Editing a nanobody against a Streptomyces cupredoxin-like protein

A lone phenylalanine is the only aromatic residue in a site otherwise made largely of loops bearing threonines and acidic side chains. The site belongs to the target, an EfeO-type cupredoxin-like domain-containing protein from Streptomyces, and the binder is a nanobody. All structures and binding changes described here are computed predictions, not observations.

Target sequence: MLATACSNGDDQPASPSPAPSSSATAGTQSITMENFAFSPADLQVRPGEKITVVNKDSAAHTVTATEGDTFDTGNIPGGKSGTFTAPAEAGEYAFVCTFHPNMTGTLIVR

Starting nanobody: QVQLQESGGGLVQAGGSLRLSCAASGNILGKYLNGWYRQAPGKEREFVAAILPSGRTIYADSVKGRFTISRDNAKNTVYLQMNSLKPEDTAVYYCASYVRKYWGQGTQVTVSS

Structure prediction before any mutation:
Amino acid sequence: MLATACSNGDDQPASPSPAPSSSATAGTQSITMENFAFSPADLQVRPGEKITVVNKDSAAHTVTATEGDTFDTGNIPGGKSGTFTAPAEAGEYAFVCTFHPNMTGTLIVR
Amino acid sequence: QVQLQESGGGLVQAGGSLRLSCAASGNILGKYLNGWYRQAPGKEREFVAAILPSGRTIYADSVKGRFTISRDNAKNTVYLQMNSLKPEDTAVYYCASYVRKYWGQGTQVTVSS
Repeated sequence: MLATACSNGDDQPASPSPAPSSSATAGTQSITMENFAFSPADLQVRPGEKITVVNKDSAAHTVTATEGDTFDTGNIPGGKSGTFTAPAEAGEYAFVCTFHPNMTGTLIVR
Repeated sequence: QVQLQESGGGLVQAGGSLRLSCAASGNILGKYLNGWYRQAPGKEREFVAAILPSGRTIYADSVKGRFTISRDNAKNTVYLQMNSLKPEDTAVYYCASYVRKYWGQGTQVTVSS
């Protein structure tokens, strides 16, 4: 017996939506340099993660750790991109553009 | 509080040499990126040279082959050896330590033609 009952179901509660994915990817693997600033200025990444750095300014920039020799992209000419690898040790790592000392940020490795 | 004091500036003829020193009041320079910057009248401060804790060095293209940055960790002092000076090198020279963005007071370098 095929009994397809159309219920009058306009009272049916909506299924709850799944929460939006909360994987704000722990730090996008990307830093943009624009208007003499890093975006994001505070980037969270996993240990050993490769990070792409995009220079949207006409001036050259670097991403250089201020303590130790933990990372340094070297010169990234205007309009070019570079990469570096996050430290293997968890922690907070201040960085700067060596050409523009007020250009600062923090890499958070967790 | 860390203080940075530059010295060694002065008047020199084109083709001459000067050695700048940057003495820190704390024993901090060997742990951090340190640099030299300069500002000519009416211009923005520009990068000259930097030294990483490993001793690796970085130079602006305009000074490569003429300037040498070095560090003496025992004396907590960073140096800038400036050779083959040109009138374009005339500026106030500042050292910086990136611990907390400390700057020195600056030392004047004037290169006469």

Numbering is sequential along each chain and follows no antibody scheme. Every round edits the nanobody and compares the result with the reference, the best design so far.

Round 1 is P53→S/I58→L, both in CDR2. Nanobody P53 rests on target G68, and I58 only grazes target T98. What comes of a small polar residue at one position and an isomer at the other?

Prediction: The ranking is about the same, and neither edit is kept. S53 still touches G68 and hydrogen-bonds to the target backbone at G68 and D69, while L58 remains marginal. The new bonds may only repay the cost of losing proline's rigidity, though the edits are not tested separately.

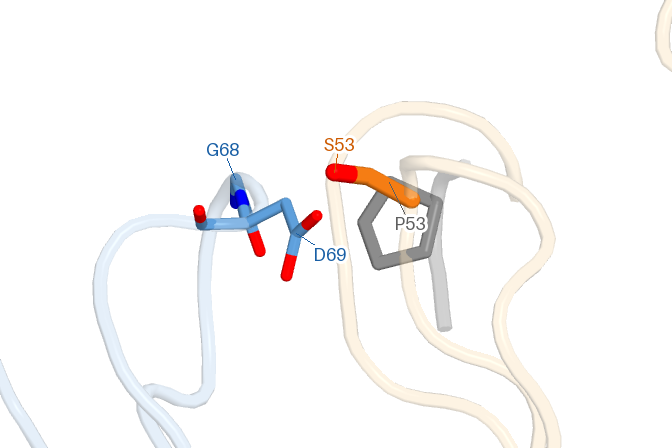
P53→S beside target G68 and D69, with the old side chain gray, the new one orange and target residues blue. Here and below, any dashes link polar atoms that lie close in one sampled model; the description keeps to bonds found in a majority of the models.

Round 2 is Y98→L in CDR3. The tyrosine lies against target T66, V96 and P101. How does a smaller, nonpolar side chain compare?

Prediction: The calculation shows no clear preference, so the reference stands. L98 touches only P101, which suggests that the ring's other contacts bring little net benefit.

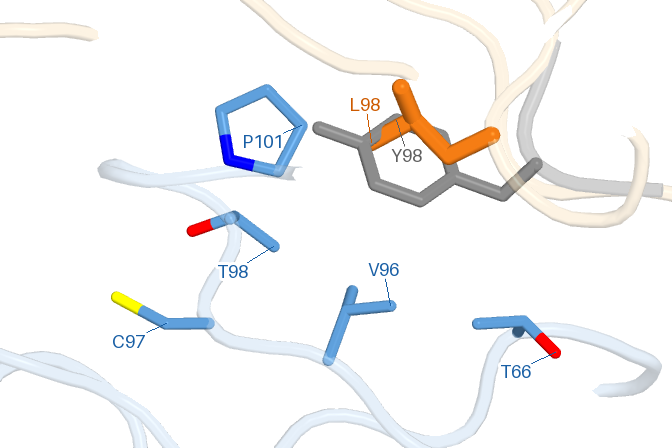
Y98→L near target T66, V96 and P101.

Round 3 is Y32→V/P53→Y. In CDR1, Y32 leans on target E67, while P53 sits on neighboring G68. What happens when one loop gives up an aromatic ring and another gains one?

Prediction: The pair ranks lower and is dropped. The model cannot place this nanobody with confidence, so its contacts offer no explanation, and neither edit can be singled out.

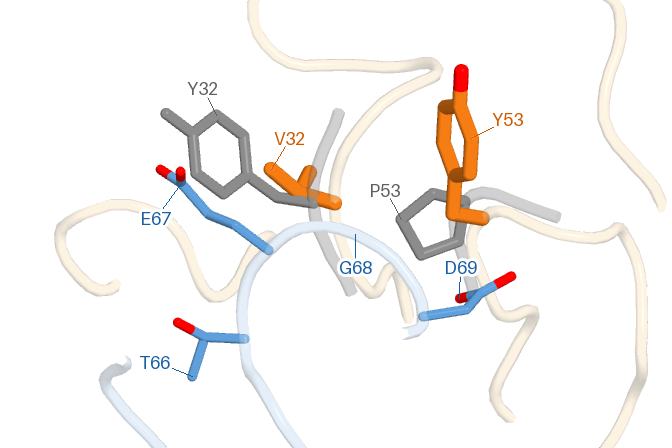
Y32→V/P53→Y with target residues T66 through D69.

Round 4 is Y98→N, again replacing the ring that contacts target T66, V96 and P101. How does a short amide fare here?

Prediction: Predicted affinity is higher, and this design becomes the reference. N98 hydrogen-bonds to target T66. Elsewhere, nanobody L33, L52 and R100 gain contacts with target T64, D72 and T66, respectively. Since leucine made no difference, removing the ring is probably not enough: a polar partner for the threonine seems to matter, perhaps by letting the surrounding loops settle.

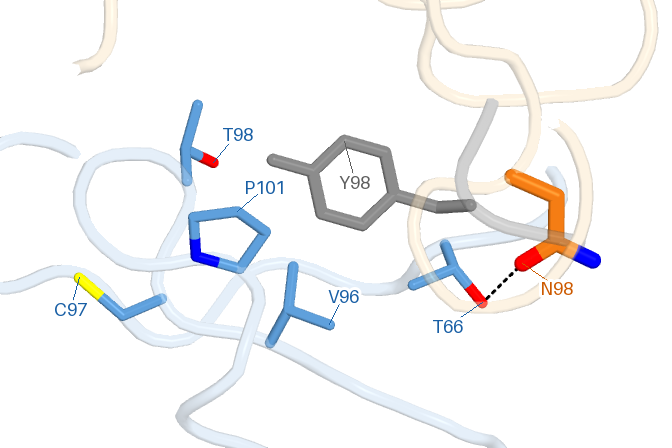
Y98→N near target T66, V96 and P101.

Round 5 is R56→K in CDR2, where the arginine forms a salt bridge with target D72. Does it matter which residue supplies the positive charge?

Prediction: Lysine is favored by the calculation and carried forward. K56 makes the same salt bridge, so the contacts do not explain the gain. Its smaller charged group may simply fit more easily beside the aspartate.

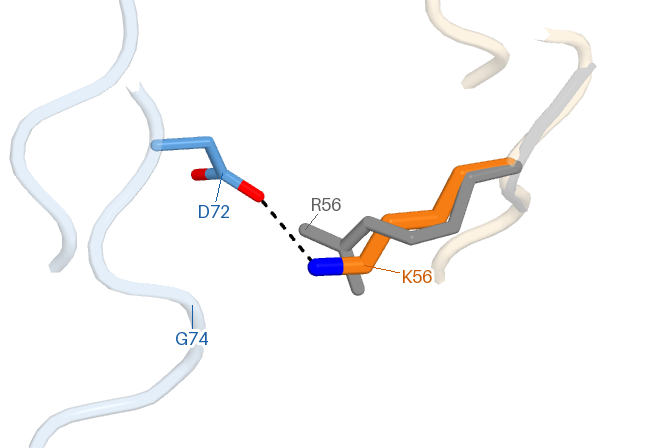
R56→K near target D72 and G74, with the old binder laid onto the new pose.

Round 6 is L33→I in CDR1. The leucine touches target T64 and T66 and shares a backbone-to-backbone hydrogen bond with T66. What is the effect of moving the side chain's branch point?

Prediction: The design ranks far lower, and leucine stays. I33 keeps the backbone bond and the T66 contact but touches target T98 instead of T64. That modest shift hardly accounts for so large a drop. Isoleucine branches right next to the backbone, which may be awkward where the two main chains meet.

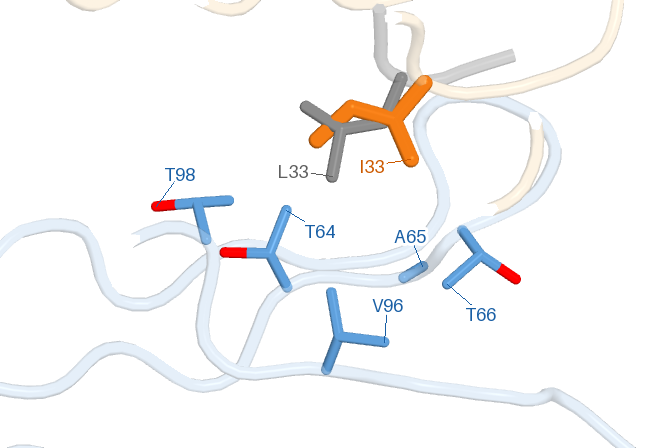
L33→I among target T64, T66 and T98.

Round 7 is R100→G in CDR3. The arginine stretches over target T66, A94, V96 and T104 and hydrogen-bonds to the backbone of G105. What follows from removing the side chain altogether?

Prediction: Predicted affinity rises, making this the new reference. G100 does no more than brush target P101. The arginine had no acidic partner among its contacts, so stripping water from its charge may have cost more than those contacts returned. Glycine may also let the short loop turn more easily.

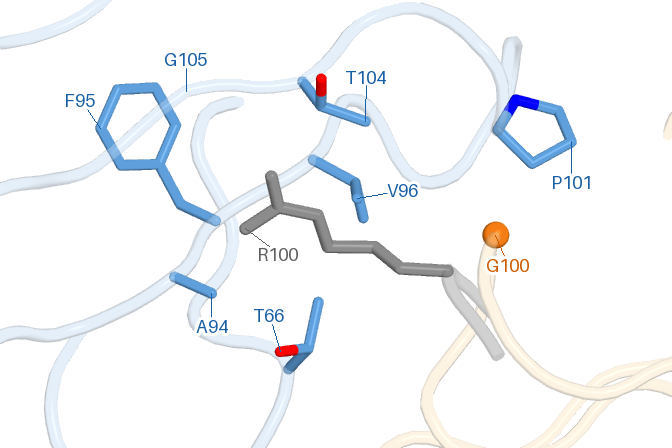
R100→G near target T66, A94, V96, P101, T104 and G105.

Round 8 is K31→R/G100→Q. K31 in CDR1 shares a backbone hydrogen bond with target G68, and G100 lies just within reach of target P101. How do two larger polar residues change things?

Prediction: The pair is strongly disfavored by the calculation and is not kept. R31 retains the backbone bond and adds a salt bridge to target E67, while Q100 lies against target V96 and T104. Losing glycine's flexibility is a plausible cause, but this round cannot separate the edits.

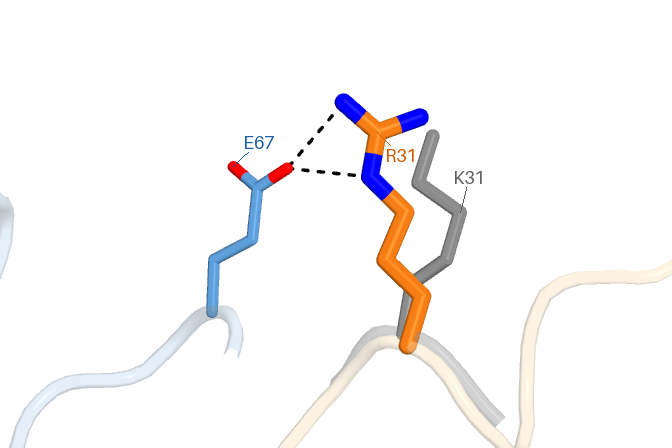
K31→R beside target E67.

Round 9 is V99→L in CDR3, where the valine rests on target P101. What does one more carbon do?

Prediction: Predicted affinity is much lower, so valine remains. L99 leaves P101 for target T66, V96 and T104, and nanobody P53 also picks up T66. Meanwhile, the backbone bond from nanobody K31 to target G68 disappears, as do the contacts of L33 with target T64 and L52 with target D72. The longer side chain appears to shift the whole binder.

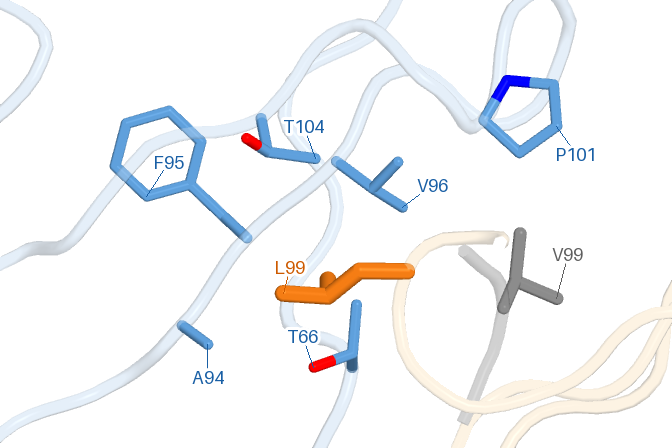
V99→L near target T66, V96, P101 and T104.

Round 10 is P53→I. In the reference, this proline lies against target G68 and D69. How does a branched hydrocarbon compare with the ring?

Prediction: It ranks far lower and is set aside. I53 touches the same residues, and nanobody N98 gains a hydrogen bond to target E67, but nanobody S54 loses both its hydrogen bonds to D69. Extra bulk at 53 probably disturbs the turn that positions this serine.

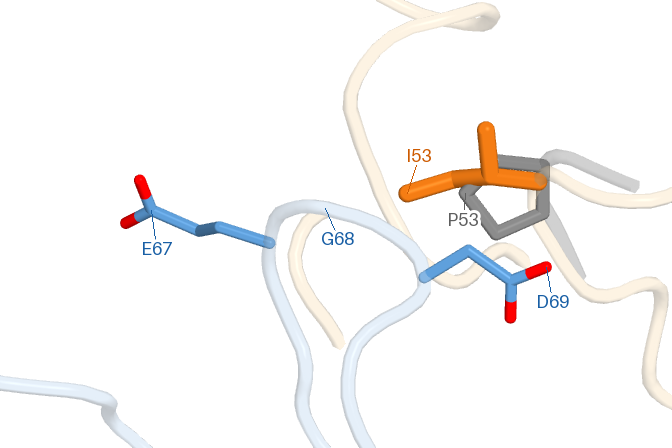
P53→I beside target E67, G68 and D69, with the old binder laid onto the new pose.

Round 11 is P53→K/K56→H. P53 contacts target G68 and D69, and K56 pairs with target D72. What happens when the lysine of CDR2 changes position?

Prediction: The calculation strongly disfavors this, leaving the reference unchanged. K53 touches G68 and makes a backbone hydrogen bond to D69, but H56 finds no stable partner. Nanobody L33 and L52 also lose hold of target T64 and D72, respectively. A mostly neutral histidine is a poor substitute in a salt bridge, though bulk at 53 could contribute too.

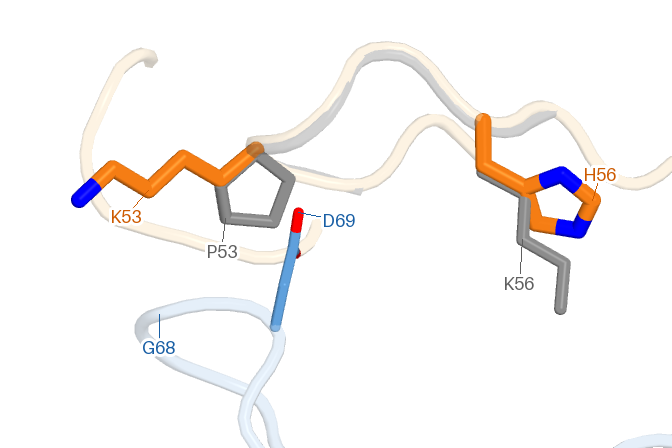
P53→K/K56→H with target G68 and D69, the old binder laid onto the new pose.

Round 12 is K31→R alone, at the residue whose backbone bonds to target G68. What does arginine do by itself?

Prediction: Predicted affinity is essentially unchanged, and the edit is not adopted. R31 keeps the backbone bond and forms the salt bridge with target E67. Water may compete well enough to make that bridge worth little. This points to G100→Q, alone or in combination, as the source of the loss in round 8.

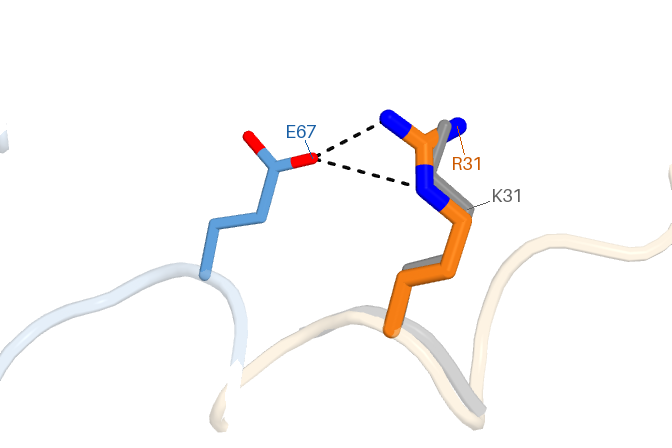
K31→R with target E67.

Round 13 is K31→R/L52→F. K31 has its backbone bond to target G68, and L52 in CDR2 rests against target D72. How does the arginine fare alongside an aromatic ring?

Prediction: The pair ranks higher, and both edits enter the reference. R31 again bridges to target E67, and F52 spans target T64 and D72. Nanobody L33 gives up T64, while I58 settles on target T98. Because K31→R alone was neutral, the phenylalanine probably drives the gain, its flat face covering more of the target than leucine could.

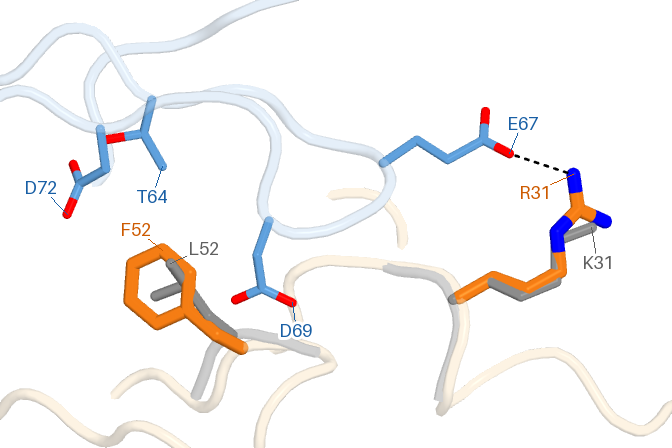
K31→R/L52→F with target T64, E67, D69 and D72.

Round 14 is G100→Q alone, replacing the glycine that skims target P101. What does the glutamine do in the updated reference?

Prediction: It is disfavored by the calculation, and glycine stays. Q100 lies on target V96 and T104, and nanobody V99 gains V96, but nanobody L33 no longer nestles against target T66. With both arginine and glutamine ranking below glycine, a long side chain here seems to interfere with the fit nearby.

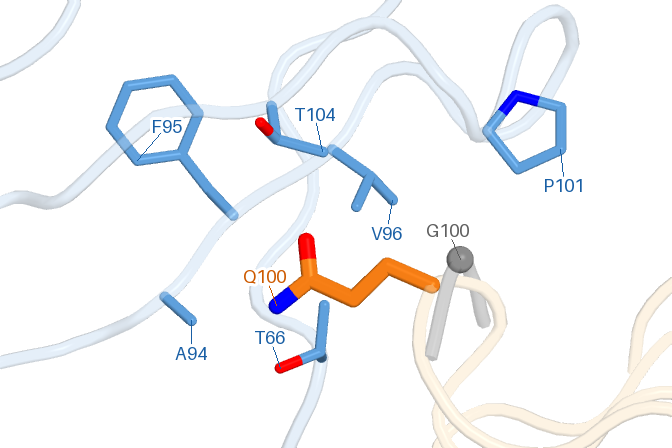
G100→Q near target T66, V96, P101 and T104.

Round 15 is F52→W. The phenylalanine covers target T64 and D72. What difference does a larger ring system make?

Prediction: The two rank about equally, so phenylalanine is retained. W52 keeps both contacts and reaches target D69, while nanobody P53 loses D69 and R31 adds close contact with target E67. Tryptophan seems to fit, but largely by taking over surface from its neighbor.

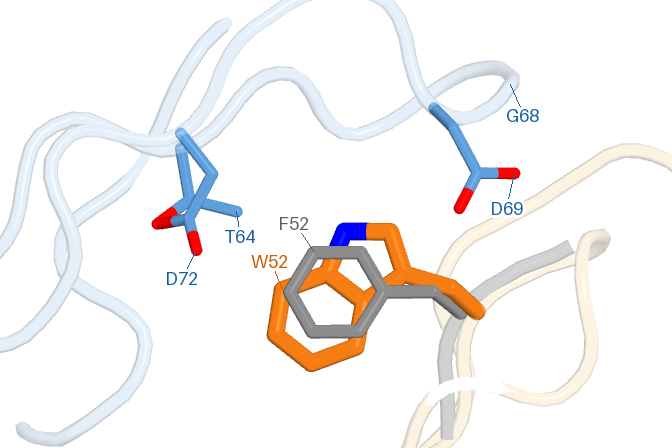
F52→W near target T64, G68, D69 and D72.

Round 16 is V99→N, at the valine resting on target P101. How does a polar residue of similar size behave?

Prediction: Predicted affinity falls sharply, and the edit is dropped. Like leucine, N99 leaves P101 and lies against target T66 and V96. Since both a nonpolar and a polar replacement do this, valine's compact, branched shape is probably what suits the position.

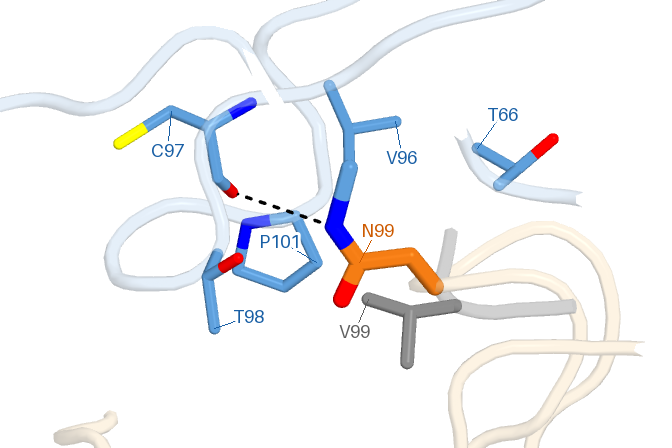
V99→N near target T66, V96, T98 and P101.

The best design overall is the reference from round 13. It carries K31→R/L52→F/R56→K/Y98→N/R100→G, ranks far higher than the starting nanobody and has a confidently predicted interface.

Final nanobody: QVQLQESGGGLVQAGGSLRLSCAASGNILGRYLNGWYRQAPGKEREFVAAIFPSGKTIYADSVKGRFTISRDNAKNTVYLQMNSLKPEDTAVYYCASNVGKYWGQGTQVTVSS

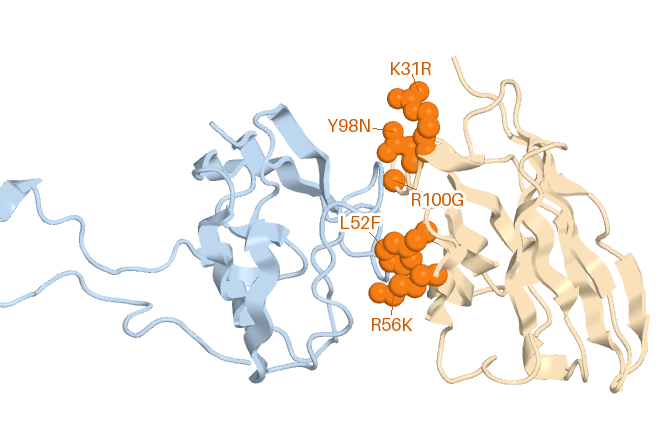
The whole final complex, with the target pale blue, the binder pale orange and side chains that differ from the start as orange spheres.

The predictions favor a binder that follows the target loop from T64 to D72 closely. Nanobody positions 31 and 33 hold it through backbone bonds to target G68 and T66, with leucine preferred over isoleucine at 33 and either lysine or arginine acceptable at 31. In CDR2, the model favors an aromatic ring at 52 over target T64 and D72, and lysine at 56 to pair with D72. Position 53 is best kept compact, as proline or possibly serine, with S54 free to bond to target D69.

In CDR3, the calculation favors asparagine at 98 to hydrogen-bond with target T66, valine at 99 against target P101, and glycine at 100. Nanobody framework residues Y37, F47 and W103 complete the interface around target T98, F99 and P101, although no edit tests them. The predictions argue against bulk at 53, long side chains at 100, leucine or asparagine at 99, and probably loss of the charge at 56. On this target, an added contact is often worth less in the model than preserving the fit of the loops around it.